# Nanobody design against a bacterial carboxypeptidase regulatory-like domain-containing protein

Target sequence: MNKLLFAVVFASFLASACSSGGPVNYPVAGEVILDGKPVGNKDDAVIRFETTDNKGNTSESFVVEGKYLVKLTEGNYKVSLTWSKKTGKILKTKIAGPGQESEEIIQMIPVKYGAQSTLKRDISAKNLRHDFDLKSK

Starting nanobody, numbered sequentially like the target: QVQLQESGGGLVQSGGSLRLSCAASRNISSFYFMGWYRQAPGNQRELVASINFAGSLDYVDSVKGRFTISRDIAENTVYLQMNSLNPEDTAVYYCKGELLEGRDIEDYWGKGTQVTVSS

A model of the two together, with the target as the first chain:
Amino acid sequence: MNKLLFAVVFASFLASACSSGGPVNYPVAGEVILDGKPVGNKDDAVIRFETTDNKGNTSESFVVEGKYLVKLTEGNYKVSLTWSKKTGKILKTKIAGPGQESEEIIQMIPVKYGAQSTLKRDISAKNLRHDFDLKSK
Amino acid sequence: QVQLQESGGGLVQSGGSLRLSCAASRNISSFYFMGWYRQAPGNQRELVASINFAGSLDYVDSVKGRFTISRDIAENTVYLQMNSLNPEDTAVYYCKGELLEGRDIEDYWGKGTQVTVSS
Repeated sequence: MNKLLFAVVFASFLASACSSGGPVNYPVAGEVILDGKPVGNKDDAVIRFETTDNKGNTSESFVVEGKYLVKLTEGNYKVSLTWSKKTGKILKTKIAGPGQESEEIIQMIPVKYGAQSTLKRDISAKNLRHDFDLKSK
Repeated sequence: QVQLQESGGGLVQSGGSLRLSCAASRNISSFYFMGWYRQAPGNQRELVASINFAGSLDYVDSVKGRFTISRDIAENTVYLQMNSLNPEDTAVYYCKGELLEGRDIEDYWGKGTQVTVSS
């Protein structure tokens, strides 16, 4: 009797859970400044939030004139940034075919906030604004 | 203290055009989202058109190709150009803005402007 009742309750509960029971995402926003200048211009800068719980969940947003908005569940996150800027210098490479020139792209974000970032933030429903005042030195 | 004020509504014949304006008391480039919603009697308020902080535009399918959202930073105003209007576009149109205030993004609504399309 308990096995049949359990199976029926599971099916009904799962259907209801699929419609309403998922984890809540919160709008997390703020400003990103590098050396006093707003980060990002259209689509050249990204902020990434990766959960620290080894599940590997990553959420990201463009950073546009220092603004970002990303939907996150509550928890602890590692934060990293990129801001890729074209220098105008044309690169000469032996592996490029005819008519294939590339423009130099540099990373404006110091490695300590990018590939080797140690930035962390605790996200909760009570504190959804997280600003980043970054220094190149 | 943020105010949004709609204007430009009215009565128009089917096939006609109107331009709605939403004047903001804050710099519109500060908003994370600005959008037009509409509500016909007996219906829920629905998104019509929007522009976000990254410049991304969105439209409900029923208005694509007929309506255009735009903004004028110098005039601090968001527009909705409505062409090829039909009676099903009859509704109160509301301007919404989403602004980061202190710790949270807050929603601001205008009072609405009536659009009536006669057959």

All structures were predicted, and each effect came from comparing computed interfaces rather than from measurement.

## Step 1: D58E and R103N

Binder D58, in CDR2, had no stable contact with the target, while R103, in CDR3, grazed the target's N127, L128 and R129. Introducing D58E and R103N was predicted to raise binding, and the variant became the reference.

E58 made no stable contact either, but N103 packed against target R129. Removing a positive charge beside that arginine may have helped, although the two swaps were not tested separately.

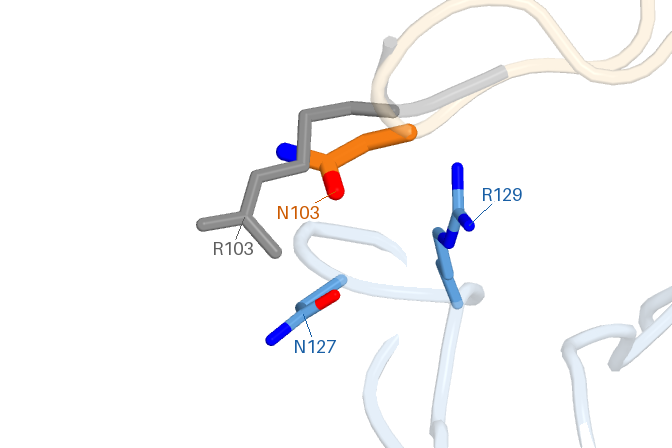
R103N beside target N127 and R129, with the old binder laid onto the new pose, the old side chain in gray, the new one in orange and target residues in blue. Each close-up shows one of several predicted models, with close polar atoms joined by dashes; only those that persist from model to model count as bonds in the text.

## Step 2: L100W and Y108E

In the binder's CDR3, L100 packed against target A29 and R129, and Y108 had no lasting contact. Judged against the reference, L100W with Y108E conferred greatly diminished predicted binding, and both were dropped.

The variant had no reliable pose. Tryptophan may have fitted poorly in the space leucine occupied, but an effect of Y108E on the loop could not be excluded.

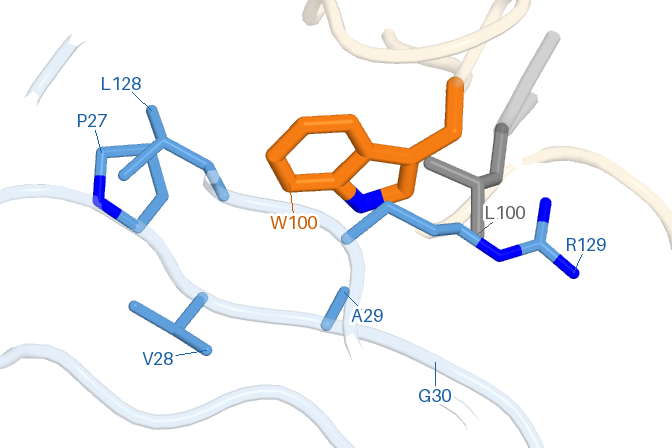
L100W among target A29, G30, L128 and R129.

## Step 3: L100I and I105V

Binder L100 lay against target A29 and R129, while I105, further along CDR3, brushed target A29 and L69. Here L100I and I105V sharply lowered predicted binding, so the reference stood.

No dependable pose emerged. Both swaps kept hydrophobic side chains, but isoleucine branches closer to the backbone than leucine, and valine is shorter than isoleucine. Shape or reach therefore seemed to matter, at one position or both.

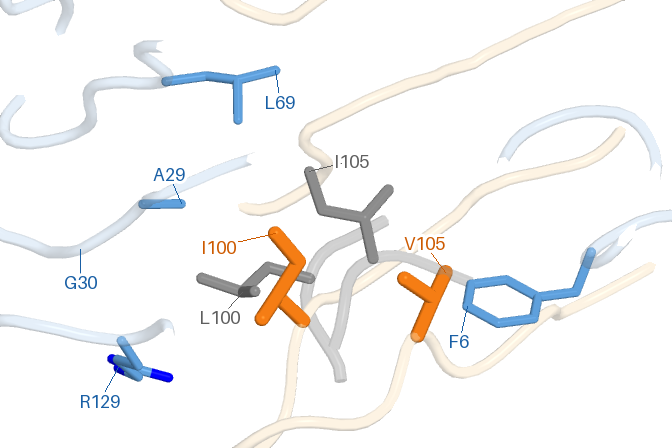
L100I and I105V near target A29, G30, L69 and R129.

## Step 4: D104G

Binder D104, in CDR3, had no consistent contact with the target. D104G, applied to this binder, yielded a tighter predicted binder and became the reference.

G104 only skimmed target L128 and R129, but the pose shifted. Binder L100 gained packing on target G30, the backbone of binder E101 hydrogen-bonded to target R129, and binder N103 formed a backbone-to-backbone hydrogen bond with target L128. Target R129 lost its hydrogen bond with the binder's G102 backbone and its packing with N103. Glycine's flexibility probably let CDR3 settle more favorably against this target loop.

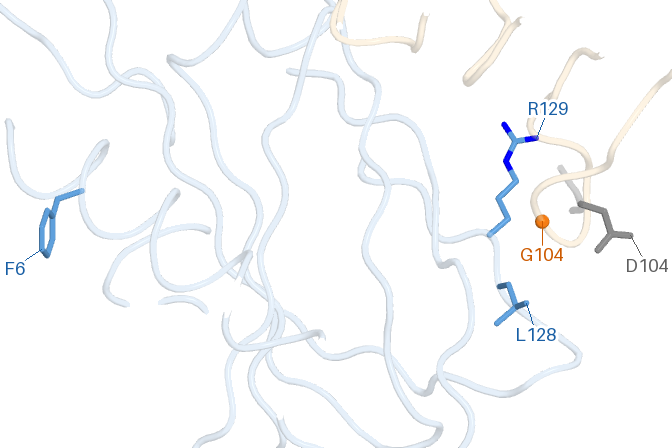
D104G beside target L128 and R129.

## Step 5: S30V and F53Y

Binder S30, in CDR1, lightly touched target K67, and F53, in CDR2, packed against the target's V64, K67, Y68 and L69. With S30V and F53Y, the modeled grip was about as tight as before, and neither swap was kept.

V30 still only brushed target K67. Y53 packed on target V64, K67 and Y68 and hydrogen-bonded to the backbone of target F62 and L69. In a shifted pose, binder Y32 gained packing on target Y68 and binder I105 on target L69, while binder E101 lost its bond to target R129. The new hydrogen bonds may only have repaid the cost of taking a hydroxyl out of water.

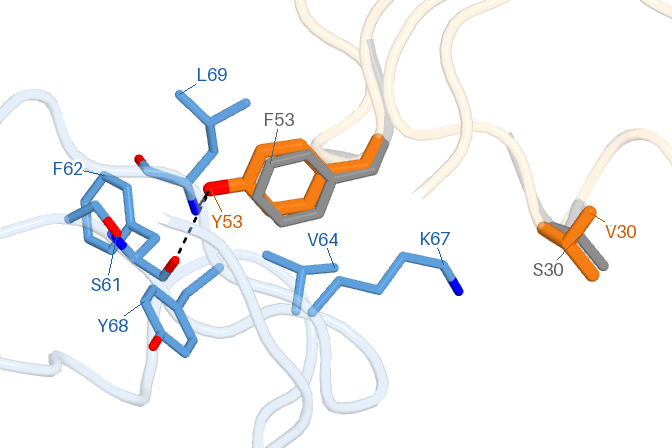
F53Y and S30V near target F62, V64, K67, Y68 and L69, with the old binder laid onto the new pose.

## Step 6: F33I

Binder F33, in CDR1, made no stable contact with the target. Modeling suggested that, upon F33I, the binder roughly retained its affinity, and the reference stayed in place.

I33 packed against target L69, but the pose moved and binder E101 lost its backbone bond to target R129. An extra hydrophobic contact at this spot brought no evident net benefit.

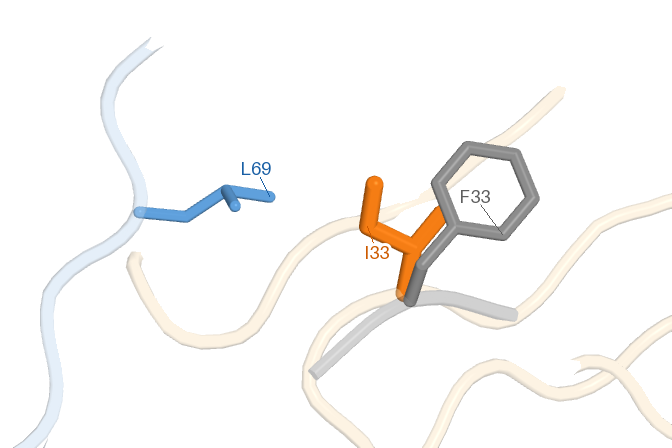
F33I next to target L69, with the old binder laid onto the new pose.

## Step 7: E106K

Binder E106, in CDR3, had no lasting contact with the target. Introducing E106K was predicted to leave binding essentially intact, and it was not carried forward.

K106 also stayed clear of the target, which probably explained why the charge reversal was tolerated. The pose shifted and again lost the bond between binder E101 and target R129, suggesting that this bond was dispensable.

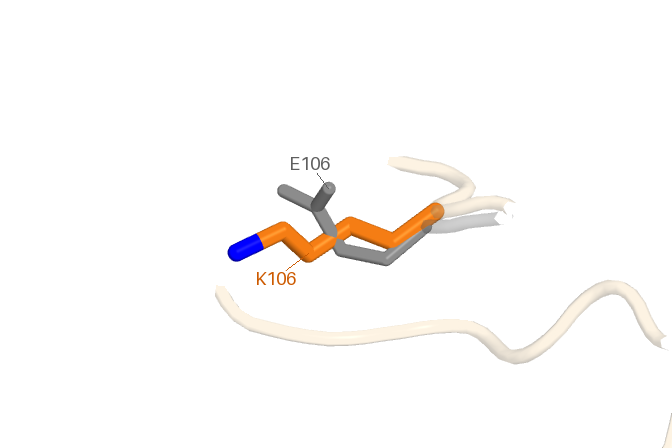
E106K, with the old binder laid onto the new pose and no target residue close enough to be drawn.

## Step 8: L100W and G102R

Binder L100 packed on target A29, G30 and R129, and its CDR3 neighbor G102 grazed target R129. Relative to the reference, L100W with G102R conferred much weaker predicted binding, and the pair was discarded.

No trustworthy pose was found. Tryptophan at 100 had now accompanied two large losses, though never on its own. G102R could also have hurt by stiffening the loop and bringing a positive charge near target R129.

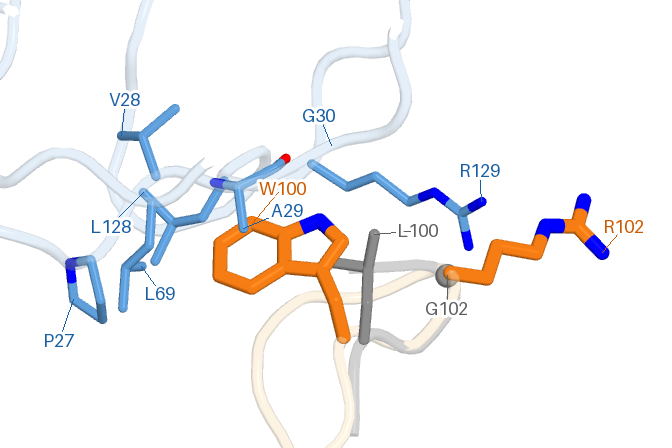
L100W and G102R near target A29, G30, L128 and R129, with the variant laid onto the earlier design's pose.

## Step 9: N103M

Binder N103 hydrogen-bonded to the backbone of target K126 and paired its own backbone with that of target L128. Here N103M kept predicted binding about steady and was not adopted.

M103 gave up the bond to target K126, packed on target N127 and made backbone-to-backbone bonds with target L128 and R129. The pose shifted, and binder E101 lost its bond to target R129. Since a nonpolar side chain served about as well as a polar one, the backbone pairing seemed to be this position's main contribution.

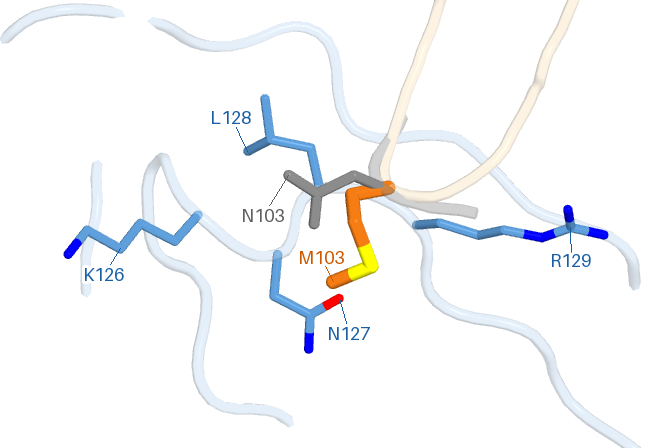
N103M alongside target K126, N127, L128 and R129.

## Step 10: Y32L and E101T

Binder Y32, in CDR1, packed against target A29, K67 and L69 and hydrogen-bonded to the backbone of target G30. Binder E101 bonded to target R129 through its backbone. Y32L and E101T together yielded a far looser predicted binder, leaving the reference unchanged.

T101 kept the backbone bond, whereas L32 retained only the packing on target K67. The pose shifted, and binder N103 lost its pairing with target L128. Y32L was the likelier cause, as leucine has neither tyrosine's broad ring nor its hydroxyl, but it was not isolated.

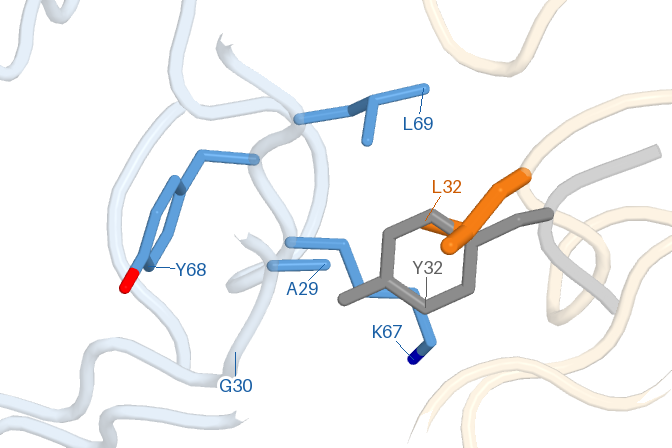
Y32L near target A29, G30, K67 and L69.

## Step 11: S30Y and L100Y

Binder S30 made slight contact with target K67, while L100 rested on target A29, G30 and R129. With S30Y and L100Y, the predicted grip was far looser than before, and both swaps were set aside.

The variant could not be placed with confidence. A poorly fitting ring at 100 would have been consistent with the tryptophan variants, although the added bulk at 30 may also have contributed.

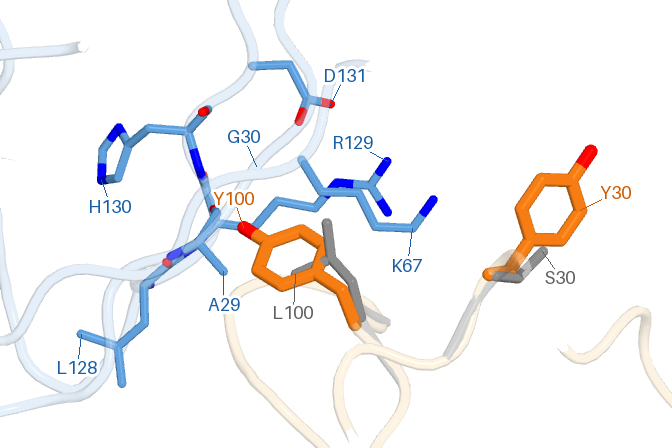
L100Y and S30Y near target A29, G30, K67 and R129, with the variant laid onto the earlier design's pose.

## Step 12: Y32E and G104S

Binder Y32 covered target A29, K67 and L69 and bonded to target G30, while binder G104 skimmed target L128 and R129. Modeling suggested that, upon Y32E and G104S, the binder lost much of its affinity, so neither was retained.

There was no reliable pose to inspect. Glutamate would have brought a charge to a largely nonpolar patch, and serine may have restricted the CDR3 backbone. Either could have accounted for the loss.

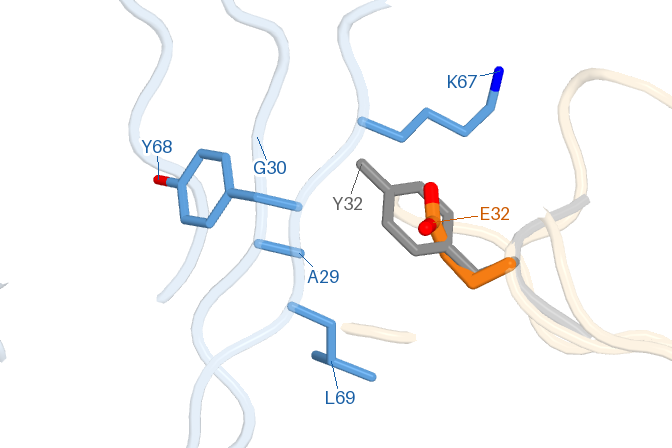
Y32E near target A29, G30, K67 and L69, with the variant laid onto the earlier design's pose.

## Step 13: Y32K and L100F

Binder Y32 and L100 both contacted target A29 and G30, with Y32 also reaching target K67 and L69, and L100 reaching target R129. Introducing Y32K and L100F was predicted to lower binding greatly, and the reference held.

The pose was uncertain. Lysine might have been repelled by target K67, and phenylalanine might have fitted poorly at 100, but their effects could not be separated.

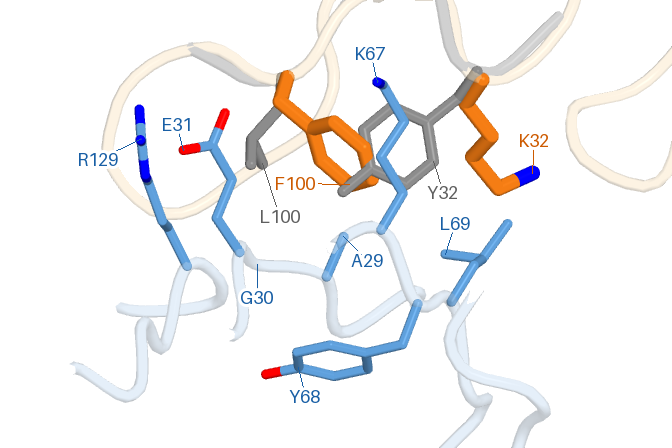
Y32K and L100F near target A29, G30, K67, L69 and R129, with the variant laid onto the earlier design's pose.

## Step 14: Y32R

Binder Y32 combined packing on target A29, K67 and L69 with a hydrogen bond to the target's G30 backbone. Judged against the reference, Y32R conferred severely diminished predicted binding and was dropped.

This single swap was enough to leave the binder without a dependable pose. Variants with leucine, glutamate and lysine here had also fared badly, so the common cause was probably the loss of tyrosine's ring and hydroxyl rather than any one charge.

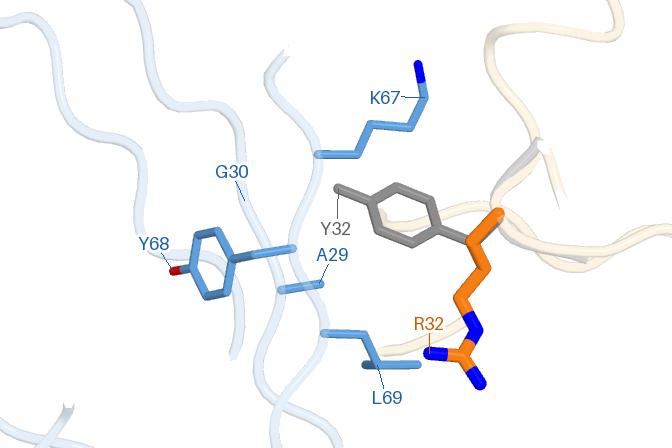
Y32R near target A29, G30, K67 and L69, with the variant laid onto the earlier design's pose.

## Step 15: N103T and G104D

Binder N103 bonded to the backbone of target K126 and L128, and G104 lightly touched target L128 and R129. Here N103T and G104D steeply lowered predicted binding, and neither was carried forward.

T103 only grazed target L128 and R129, and D104 only target L128. In the shifted pose, target R129 bonded to the backbone of binder G102 instead of E101. Binder L100 lost its packing on target G30, and binder I105 lost its packing on target A29. Restoring aspartate appeared to undo the rearrangement of step 4, and the branched threonine may have further hindered backbone pairing.

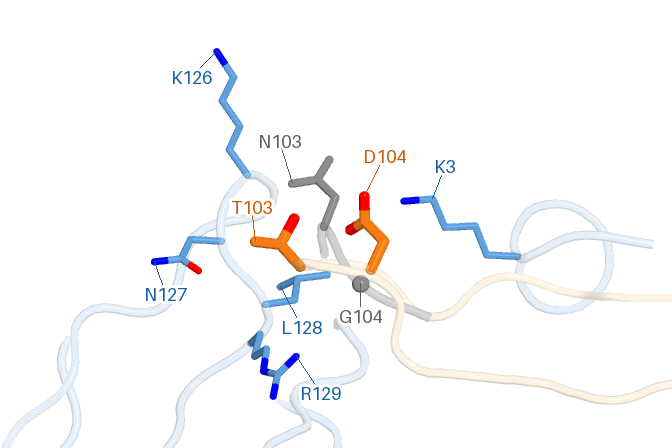
N103T and G104D beside target K126, N127, L128 and R129, with the old binder laid onto the new pose.

## Step 16: S30D and I105L

Binder S30 brushed target K67, and binder I105 packed on target A29. S30D and I105L, applied to this binder, yielded a tighter predicted binder, which became the reference.

The pose shifted, and L105 packed against both A29 and L69 of the target, perhaps because leucine carries its bulk farther from the backbone. D30 still only grazed target K67, though their opposite charges may have attracted. Neither swap could be credited alone.

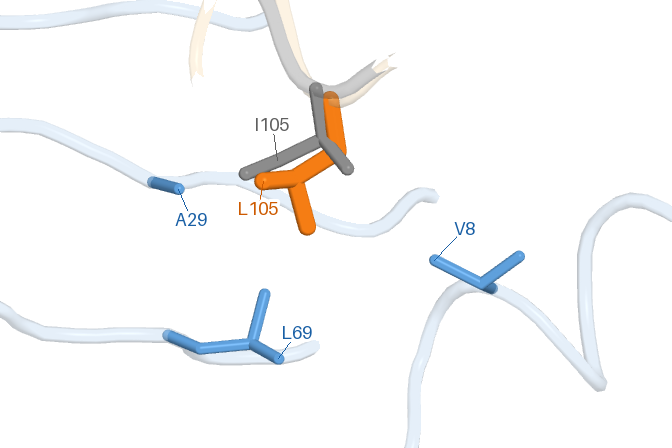
I105L near target V8, A29 and L69, with the old binder laid onto the new pose.

## Step 17: E98N and D107G

Binder E98 and D107, near the two ends of CDR3, had no stable target contacts. With E98N and D107G, the modeled grip was much looser than before, and the reference was kept.

Neither new residue engaged the target. Binder L105 lost its packing on target L69, while binder F33 gained packing there. These changes did not explain so large a loss, but the acidic residues may have supported the loop's shape or complemented the target's nearby positive charges.

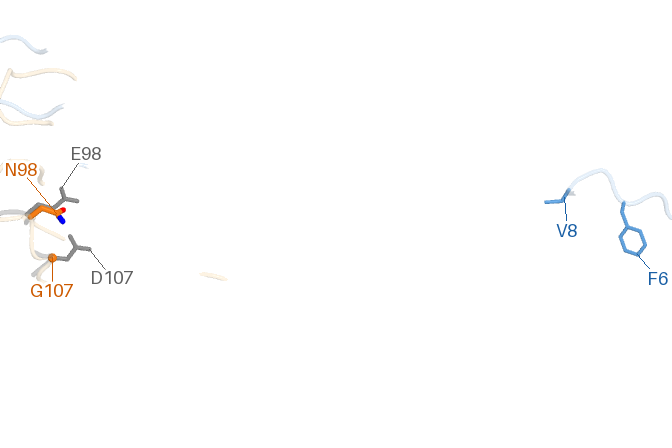
E98N and D107G with target F6 and V8.

## Step 18: L100H

Binder L100 packed against target A29, G30 and R129. Modeling suggested that, upon L100H, the binder lost a great deal of affinity, and the swap was not kept.

H100 packed on target A29, L128 and R129 and hydrogen-bonded to the backbone of target P27. As the pose shifted, binder G102 paired backbones with target L128 and R129, and binder L105 packed on target P27. However, three backbone bonds were lost, from binder S29, E101 and N103 to target K67, R129 and L128, respectively. Every replacement at 100 had accompanied a large loss, and this isolated one supported the inference that leucine's particular shape suited the site.

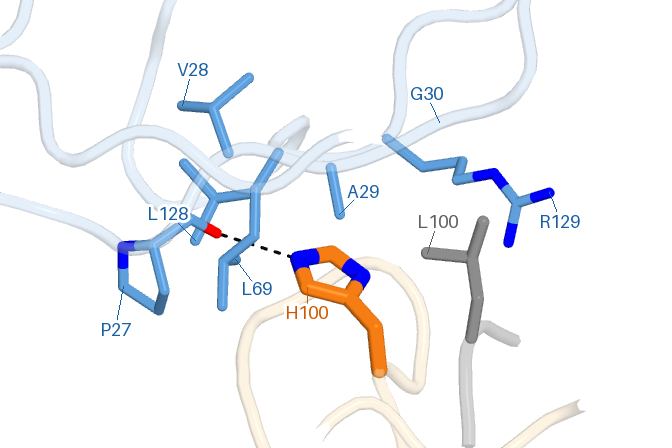
L100H among target P27, A29, G30, L128 and R129.

## The resulting design

The best design came from step 16 and carried S30D, D58E, R103N, D104G and I105L. It had a confidently modeled interface and was predicted to bind far better than the starting nanobody.

Final sequence: QVQLQESGGGLVQSGGSLRLSCAASRNISDFYFMGWYRQAPGNQRELVASINFAGSLEYVDSVKGRFTISRDIAENTVYLQMNSLNPEDTAVYYCKGELLEGNGLEDYWGKGTQVTVSS

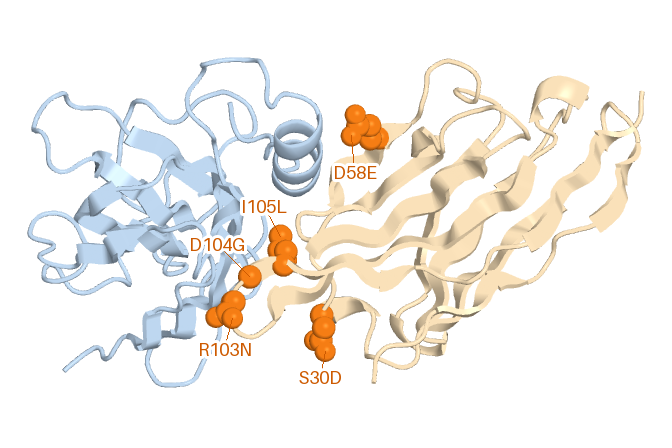
The whole final complex, with the target in pale blue, the binder in pale orange and the side chains that differ from the start as orange spheres.

## What the predictions favored

The target offered a largely nonpolar strand surface around A29, G30 and L69, flanked by K67 and the loop holding L128 and R129. On the binder, the predictions favored tyrosine at 32, for packing and a hydrogen bond to target G30, and leucine at 100, against target A29, G30 and R129. An aromatic residue at 53 covered target V64, K67 and Y68, with phenylalanine and tyrosine both appearing acceptable. Leucine at 105, introduced together with aspartate at 30, bridged target A29 and L69.

Along the target's L128 and R129, backbone fit seemed to matter most. The predictions favored glycine at binder position 104 and either asparagine or methionine at 103, both of which paired backbones with target L128. Positions 33 and 106 each tolerated the one swap tried.

The clearest things to avoid were replacing binder Y32 or L100 and restoring aspartate at 104. Removing the acidic pair E98 and D107 was also disfavored, even though neither made a stable contact with the target.